# Editing a minibinder against nucleoid-associated protein GXZ79_01485

The target was nucleoid-associated protein GXZ79_01485, from the Terrabacteria group.

Target sequence: MNPGMLNKLKKMQKEMMEAQEAIEQKEYFGKASGVTIIMQGTRQVIDVKINPEMLEEVEMLQDAILLATNDALKQIEKESEETMKQFSGGLGGFGF

Starting binder sequence: SKTPEEQIEILYNILKKYAEKLYEDYKNGKLNLENLEKLQKDLVDEFMKIFDEAFKNGVDSRTLLKILQELIELLIIIEEIMEKVEKKQ

A model of the two together, with the target as the first chain:
Amino acid sequence: MNPGMLNKLKKMQKEMMEAQEAIEQKEYFGKASGVTIIMQGTRQVIDVKINPEMLEEVEMLQDAILLATNDALKQIEKESEETMKQFSGGLGGFGF
Amino acid sequence: SKTPEEQIEILYNILKKYAEKLYEDYKNGKLNLENLEKLQKDLVDEFMKIFDEAFKNGVDSRTLLKILQELIELLIIIEEIMEKVEKKQ
Repeated sequence: MNPGMLNKLKKMQKEMMEAQEAIEQKEYFGKASGVTIIMQGTRQVIDVKINPEMLEEVEMLQDAILLATNDALKQIEKESEETMKQFSGGLGGFGF
Repeated sequence: SKTPEEQIEILYNILKKYAEKLYEDYKNGKLNLENLEKLQKDLVDEFMKIFDEAFKNGVDSRTLLKILQELIELLIIIEEIMEKVEKKQ
């Protein structure tokens, strides 16, 4: 008997799904020194670019890959938090 | 403070609790509009409190969306029952 409540929940779910899908479709570029890790919002790595000069020192290359990977992951986490923040507060935020 | 896994379990247990209550009301002949409206309100209030806590605790968004869909499916069932009861009153 409160069709407005169910419709508001359906709308919230649709908006959350669309926001999640938008994040997942974006590409994120994690960078450290001469390494770029290209990652989708699903956290799938889709490309790796290494400046050839990095190939001369394996330990620096390993550190750069680690840092670039975590940089991409941090960008995804930050955008996900910022985007999903609008849904925090649940039904109270939608006037229930 | 509850873990993400515990919060997920609590959300599913809330859905189970209210589905069982709906069935018991049906079995006992207590499906009237007032009881159904209260059940629906109580379900949403209890669920969304834990859902908000899970969101803030960093539970995976895909997991929360899946559980939210199950809430919506249960609410649709309750709404359909309310419509049938309303036509008989």

All structures and outcomes described here were computed, and none was measured by experiment.

## Trial 1

The starting binder, the first baseline, received D52S, R62N, Q69V and E79I. D52 had hydrogen-bonded to the target backbone at G89 and G90, R62 had formed a salt bridge with target E24, Q69 had hydrogen-bonded to target Q13, and E79 had grazed target M1.

In the presence of these edits, predicted binding appeared diminished, so they were dropped. The binder shifted, and S52 had no steady partner. N62 hydrogen-bonded to target Q20 and E24, V69 lay against target M16 and M17, and I79 met target M5 and L6. The added hydrophobic contacts apparently did not repay the lost polar ones.

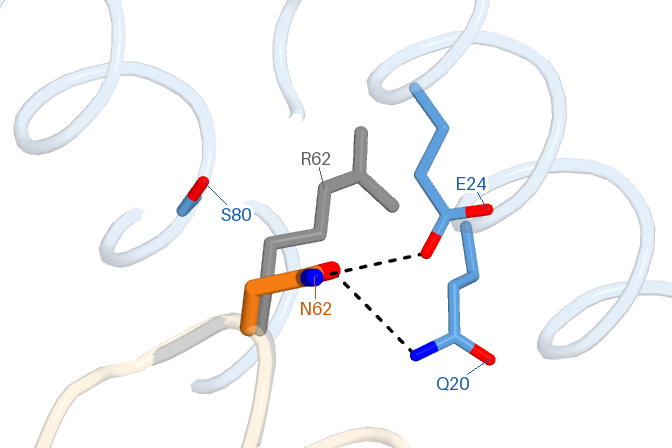
R62N near target Q20, E24 and S80, with the old binder laid onto the new pose, the old side chain gray, the new one orange and target residues blue. Here and below, any dashes link polar atoms that lie close in one sampled model; the text follows the consensus of the predictions, so the two can differ.

## Trial 2

The edits were D52N, R62H, Q69K and I76E. The first three revisited the polar contacts of trial 1, while I76 had rested against target L6 and K10.

Computed scoring placed this variant about level with the baseline, which stayed. The pose moved, N52 lacked a stable contact, and K69 touched target Q13 without a hydrogen bond. H62 hydrogen-bonded to target E24, and E76 formed a salt bridge with target K10. That new charge pair may have offset the losses.

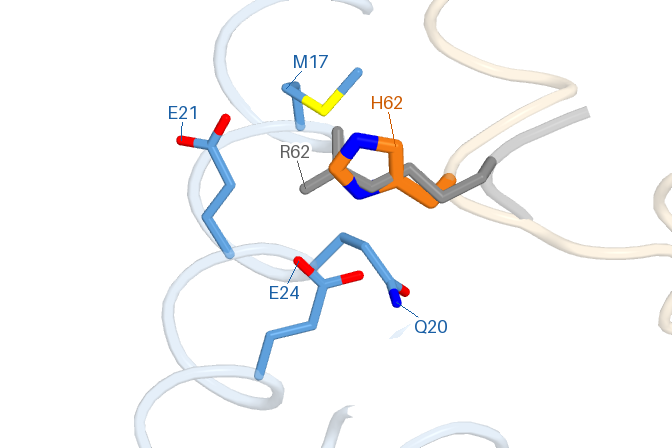
R62H beside target M17, Q20, E21 and E24.

## Trial 3

This trial combined E37R, F55A, L65T and E79P. F55 had nestled among target M16, M84 and F87, and L65 against target M16 and M17. E37 and, faintly, E79 had touched target M1.

Given these edits, the model expected greatly diminished binding, and they were discarded. No reliable pose emerged. Alanine would remove most of a hydrophobic anchor, threonine would add polarity beside methionines, and proline could disrupt the binder's third helix. Any of these might have contributed.

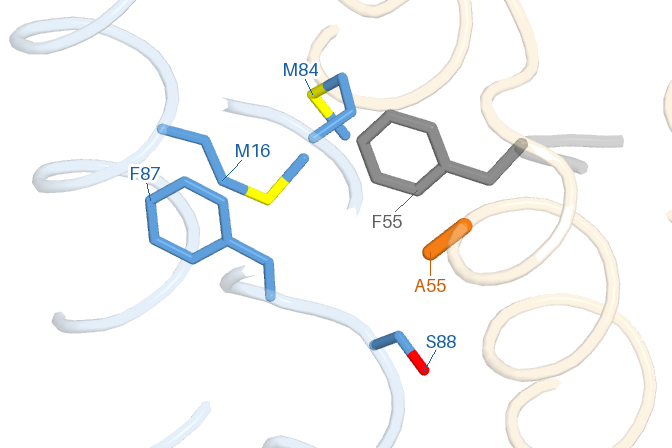
F55A with target M16, M84, F87 and S88.

## Trial 4

L65K, L68F and L75W replaced leucines along the third helix. L65 had covered target M16 and M17, L68 target M12 and Q13, and L75 target L6.

Predicted binding went down sharply, leaving the baseline in place. The model could not dock the binder with confidence, so the explanation was chemical inference: lysine would bring charge to an oily patch, and tryptophan might crowd a space that had held leucine.

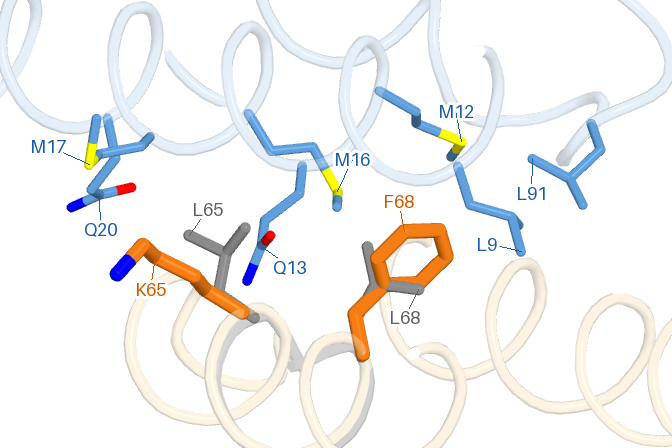
L68F and L65K among target L9, M12, Q13, M16, M17 and Q20.

## Trial 5

The binder was changed by E37L, K56F and M82Q. E37 and M82 had both leaned on target M1, while K56 had only brushed target S88.

The computed outcome for binding was essentially no change, and the edits were not kept. L37 and Q82 let go of the target, while F56 settled against target S88. Contacts with the tip of the target chain, which was probably mobile, seemed to count for little.

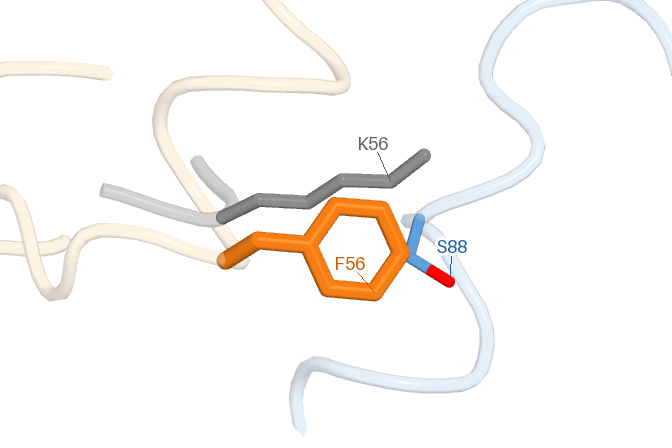
K56F next to target S88.

## Trial 6

Next came L33F, E37I, L68M and Q69E. L33 had lacked a steady partner, E37 had touched target M1, L68 had lain on target M12 and Q13, and Q69 had hydrogen-bonded to that same Q13.

The set was worth a look because it hardly moved predicted binding, though it was not adopted. F33 and I37 both met target M1, and M68 extended its reach to target L9. E69 lost the hydrogen bond. Either small gains balanced that loss, or none of these contacts mattered much.

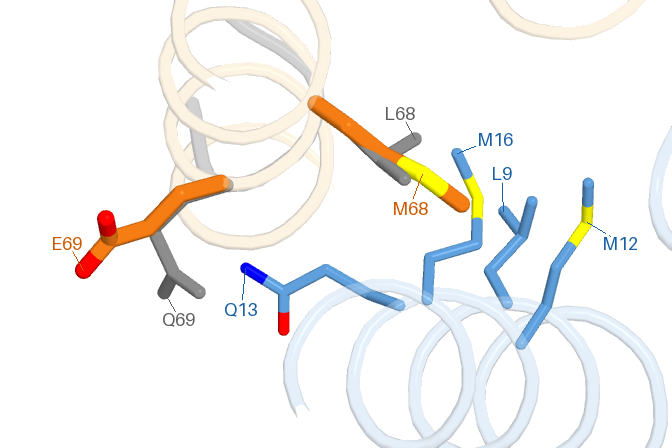
L68M and Q69E facing target L9, M12, Q13 and M16.

## Trial 7

L65V, I76T and M82V each shortened a side chain. The originals had contacted, respectively, target M16 and M17, target L6 and K10, and target M1.

With these edits present, modelled binding appeared unaffected, and the baseline stood. V65 still covered both methionines, and its backbone hydrogen-bonded to target Q13. T76 only skimmed its former partners, and V82 lost contact. Valine apparently preserved enough hydrophobic surface at 65, while the other two positions seemed forgiving.

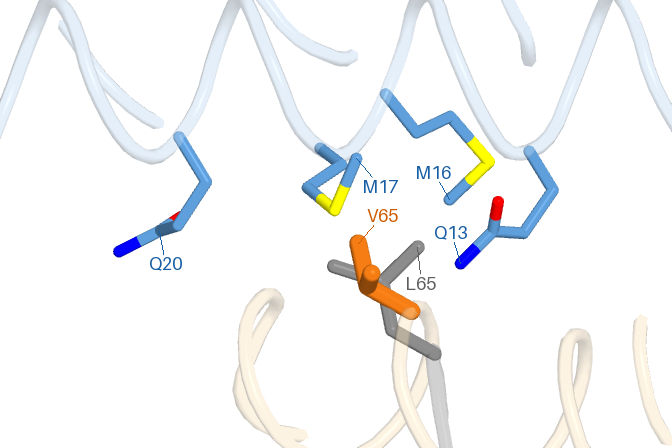
L65V with target Q13, M16, M17 and Q20.

## Trial 8

The edits were E37K, F55K, T63I and L65M. E37 had touched target M1, and T63 had made no lasting contact. F55 and L65 had flanked target M16, also reaching target M84, F87 and M17 between them.

Computed scoring put the variant far below the baseline, and it was set aside. No dependable pose was found. F55K was a plausible cause, since burying a charge among nonpolar side chains is costly, but the accompanying edits could not be cleared.

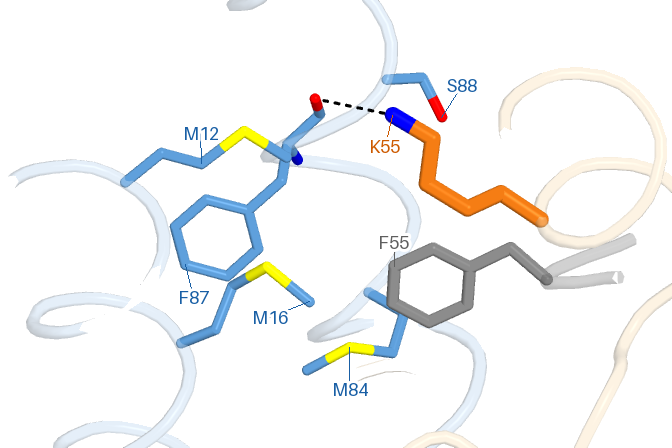
F55K near target M12, M16, M84, F87 and S88.

## Trial 9

This trial brought together Q40L, L68F, Q69D and E86L. Q40 had grazed target M1 and N2, L68 had rested on target M12 and Q13, and Q69 had hydrogen-bonded to the latter. E86 had no regular partner.

Given this set, the model expected roughly unaltered binding, so the baseline remained. L40 met target M1, L86 stayed unengaged, and D69 kept the hydrogen bond. F68 fitted against target L9, Q13 and M16. Its accommodation here suggested that L65K or L75W had been the greater problem in trial 4.

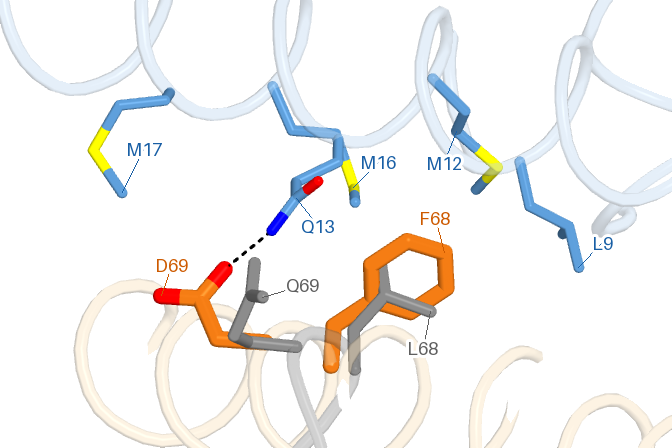
L68F and Q69D beside target L9, M12, Q13, M16 and M17.

## Trial 10

The edits were Q40E, R62K, E79N and E86A. R62 had lain against target Q20 and paired with target E24. Q40 and E79 had made only glancing contacts at the target's N-terminus, and E86 nothing steady.

Predicted binding stayed about where it was, and nothing was carried forward. K62 reproduced both of arginine's interactions, while E40, N79 and A86 remained marginal. Either long, positive side chain seemed able to serve target E24.

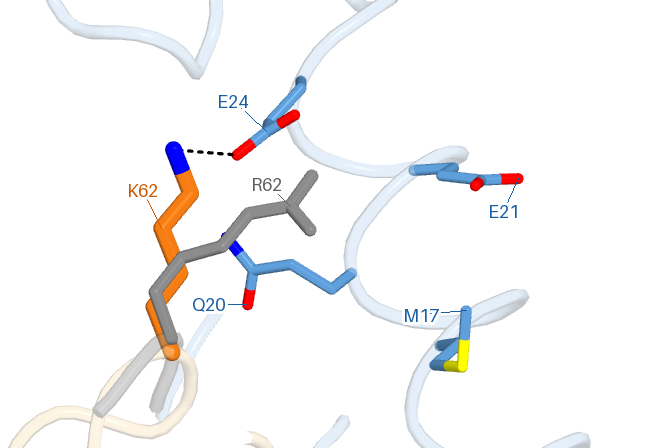
R62K with target M17, Q20, E21 and E24.

## Trial 11

The binder received L33F, E37F, Q40K and L65A. L33 had no steady contact, E37 and Q40 had sat near target M1, and L65 had covered target M16 and M17.

The computed outcome was a decline in binding, so the edits were dropped. F33, F37 and K40 made little or no contact. A65 still touched both methionines, but binder Q69 lost its hydrogen bond to target Q13. Alanine may have buried too little surface where valine had sufficed.

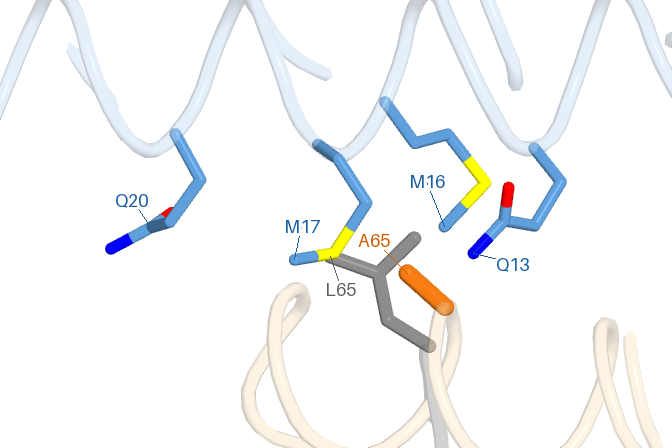
L65A against target Q13, M16, M17 and Q20.

## Trial 12

K41E, D52N and F55I all fell on the second helix. K41 had no steady partner, D52 had bonded to the target backbone at G89 and G90, and F55 had lain among target M16, M84 and F87.

The combination was worth a look because it improved predicted binding, and it became the baseline. I55 contacted target M84, F87 and S88. N52 touched target S88 and hydrogen-bonded to the backbone of G90, while E41 remained unengaged. Binder K56 and S61 also gained contacts, with target S88 and with target Q20 and S80, respectively. A more compact hydrophobic residue at 55 may have let the helices seat closer, though no edit was tested alone.

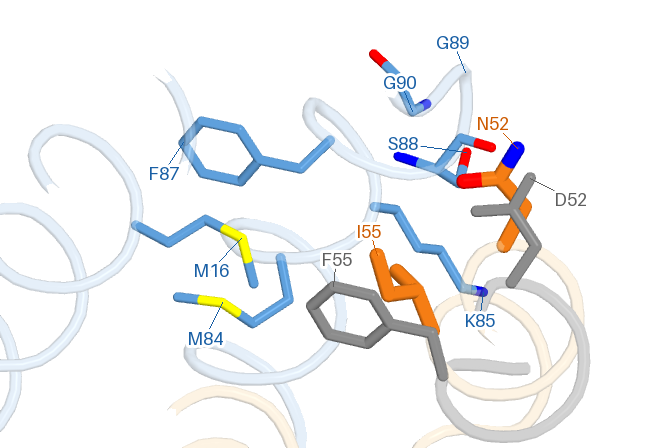
F55I and D52N near target M16, M84, F87, S88, G89 and G90.

## Trial 13

The new baseline received F51R, S61L and R62Y. F51 had rested on target M16, S61 had hydrogen-bonded to target Q20 and S80, and R62 had paired with target E24.

In the presence of these edits, predicted binding appeared severely diminished, and they were rejected. R51 left target M16 and bonded to the backbone of target F87. L61 touched target M16, A19, Q20 and M84 but made no hydrogen bonds, and Y62 scarcely reached the target. Likely costs included introducing charge beside the hydrophobic patch, adding bulk at 61 and losing all contact with target E24.

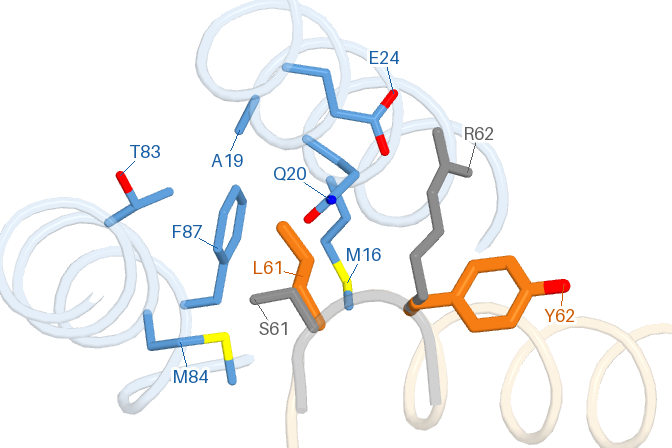
S61L and R62Y among target M16, A19, Q20, E24, T83 and M84.

## Trial 14

L65M, L68I and L75F were all hydrophobic swaps. In this baseline, L65 had touched target M16, M17 and Q20, L68 target M12 and Q13, and L75 target M1 and L6.

Computed scoring placed the variant below the baseline, which was retained. M65 and I68 kept the same partners, and F75 met target M5, L6 and L9. These contacts did not explain the decline, although side-chain shape might have mattered.

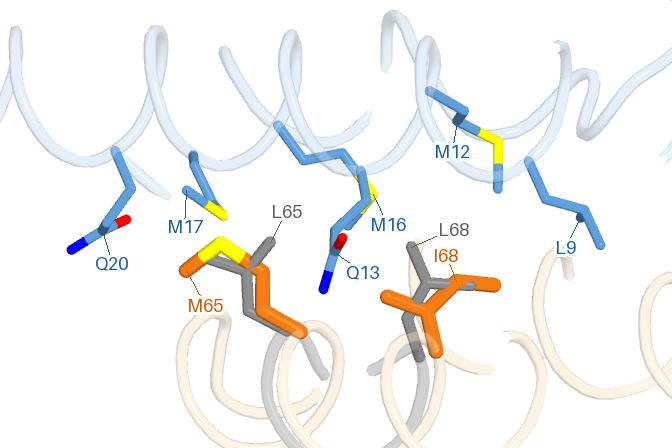
L65M and L68I with target L9, M12, Q13, M16, M17 and Q20.

## Trial 15

The edits were V44I, M48Q and Q69Y. V44 had contacted target M5, M48 had touched target M12, and Q69 had hydrogen-bonded to target Q13.

Given these edits, the model expected diminished binding, and they were not kept. I44 turned to target F96, while Q48 touched target L91 and bonded to the backbone of G92. Y69 only brushed target Q13. Trading contacts on the target's helix for contacts on its glycine-rich, probably flexible tail may have been unfavorable.

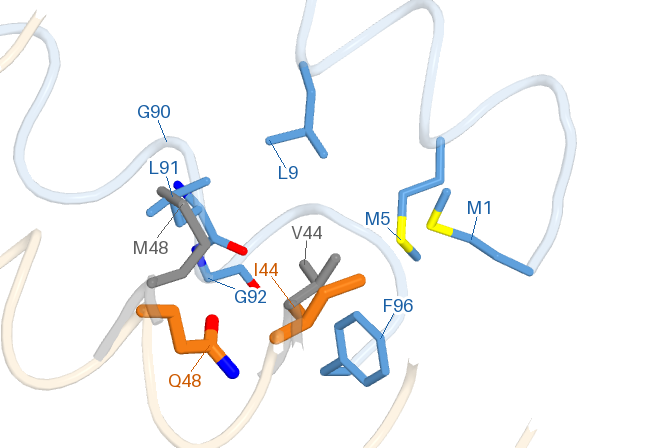
M48Q and V44I near target M1, M5, L9, L91, G92 and F96.

## Trial 16

This trial combined D45K, K56N, S61A and I76E. D45 had no steady partner, K56 had leaned on target S88, S61 had hydrogen-bonded to target Q20 and S80, and I76 had by now only grazed target L6 and K10.

Predicted binding went up, and these edits joined the baseline. K45 lay against target G95 and F96, N56 hydrogen-bonded to target S88, and E76 formed a salt bridge with target K10. A61 stayed against target Q20 and M84, suggesting that serine's hydrogen bonds had been dispensable. The new polar pairings plausibly helped, but I76E had also appeared in the neutral trial 2, so the credit belonged to the set.

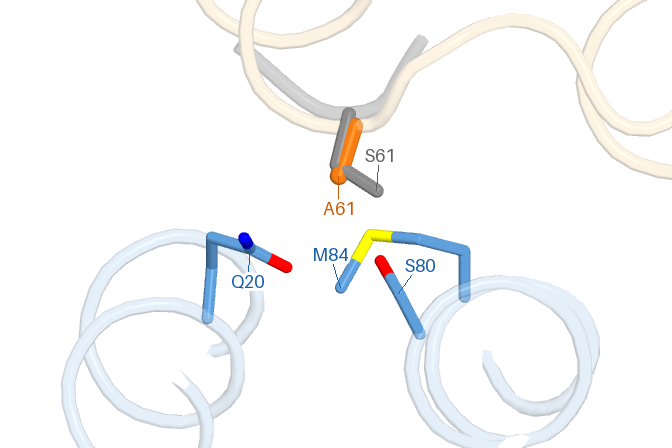
S61A beside target Q20, S80 and M84.

## What the predictions favored

The best design came from trial 16 and carried K41E, D45K, D52N, F55I, K56N, S61A and I76E. Its modelled interface was confident, and its predicted binding was far better than that of the starting binder.

Final binder sequence: SKTPEEQIEILYNILKKYAEKLYEDYKNGKLNLENLEKLQEDLVKEFMKIFNEAINNGVDARTLLKILQELIELLEIIEEIMEKVEKKQ

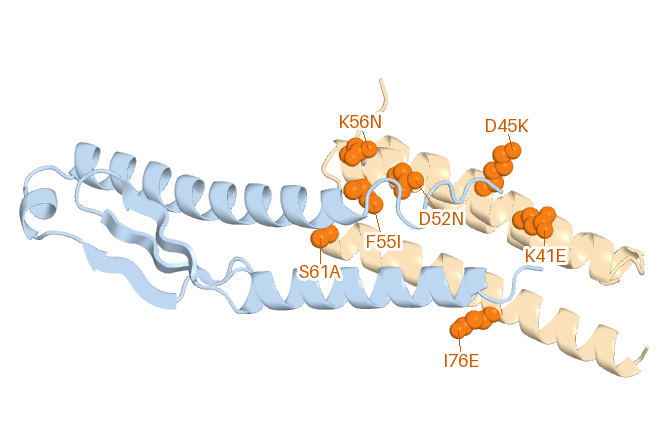
The whole final complex, with the target pale blue, the binder pale orange and side chains that differ from the start as orange spheres.

The predictions favored a hydrophobic center: binder I55 against target M84 and F87, with binder F51, L65, L68, I72 and L75 along the target helix from L6 to M17. Leucine or valine suited position 65, position 68 also tolerated methionine or phenylalanine, and position 61 did best when small. Binder V44, K45 and M48 met the target's tail.

Around that center, the predictions favored matched polar partners: arginine or lysine at 62 for target E24, glutamate at 76 for target K10, and asparagines at 52 and 56 for the target's G89 backbone and S88. Binder Q69 bonded to target Q13, although several polar replacements were tolerated.

The predictions disfavored sets that put charge at binder positions 51, 55 or 65, alanine at 55 or 65, methionine at 65, or extra bulk at 61 or 75, and they showed no gain from sets that added hydrophobic contact with target M1. Because every trial combined edits, these preferences remained inferences about individual positions.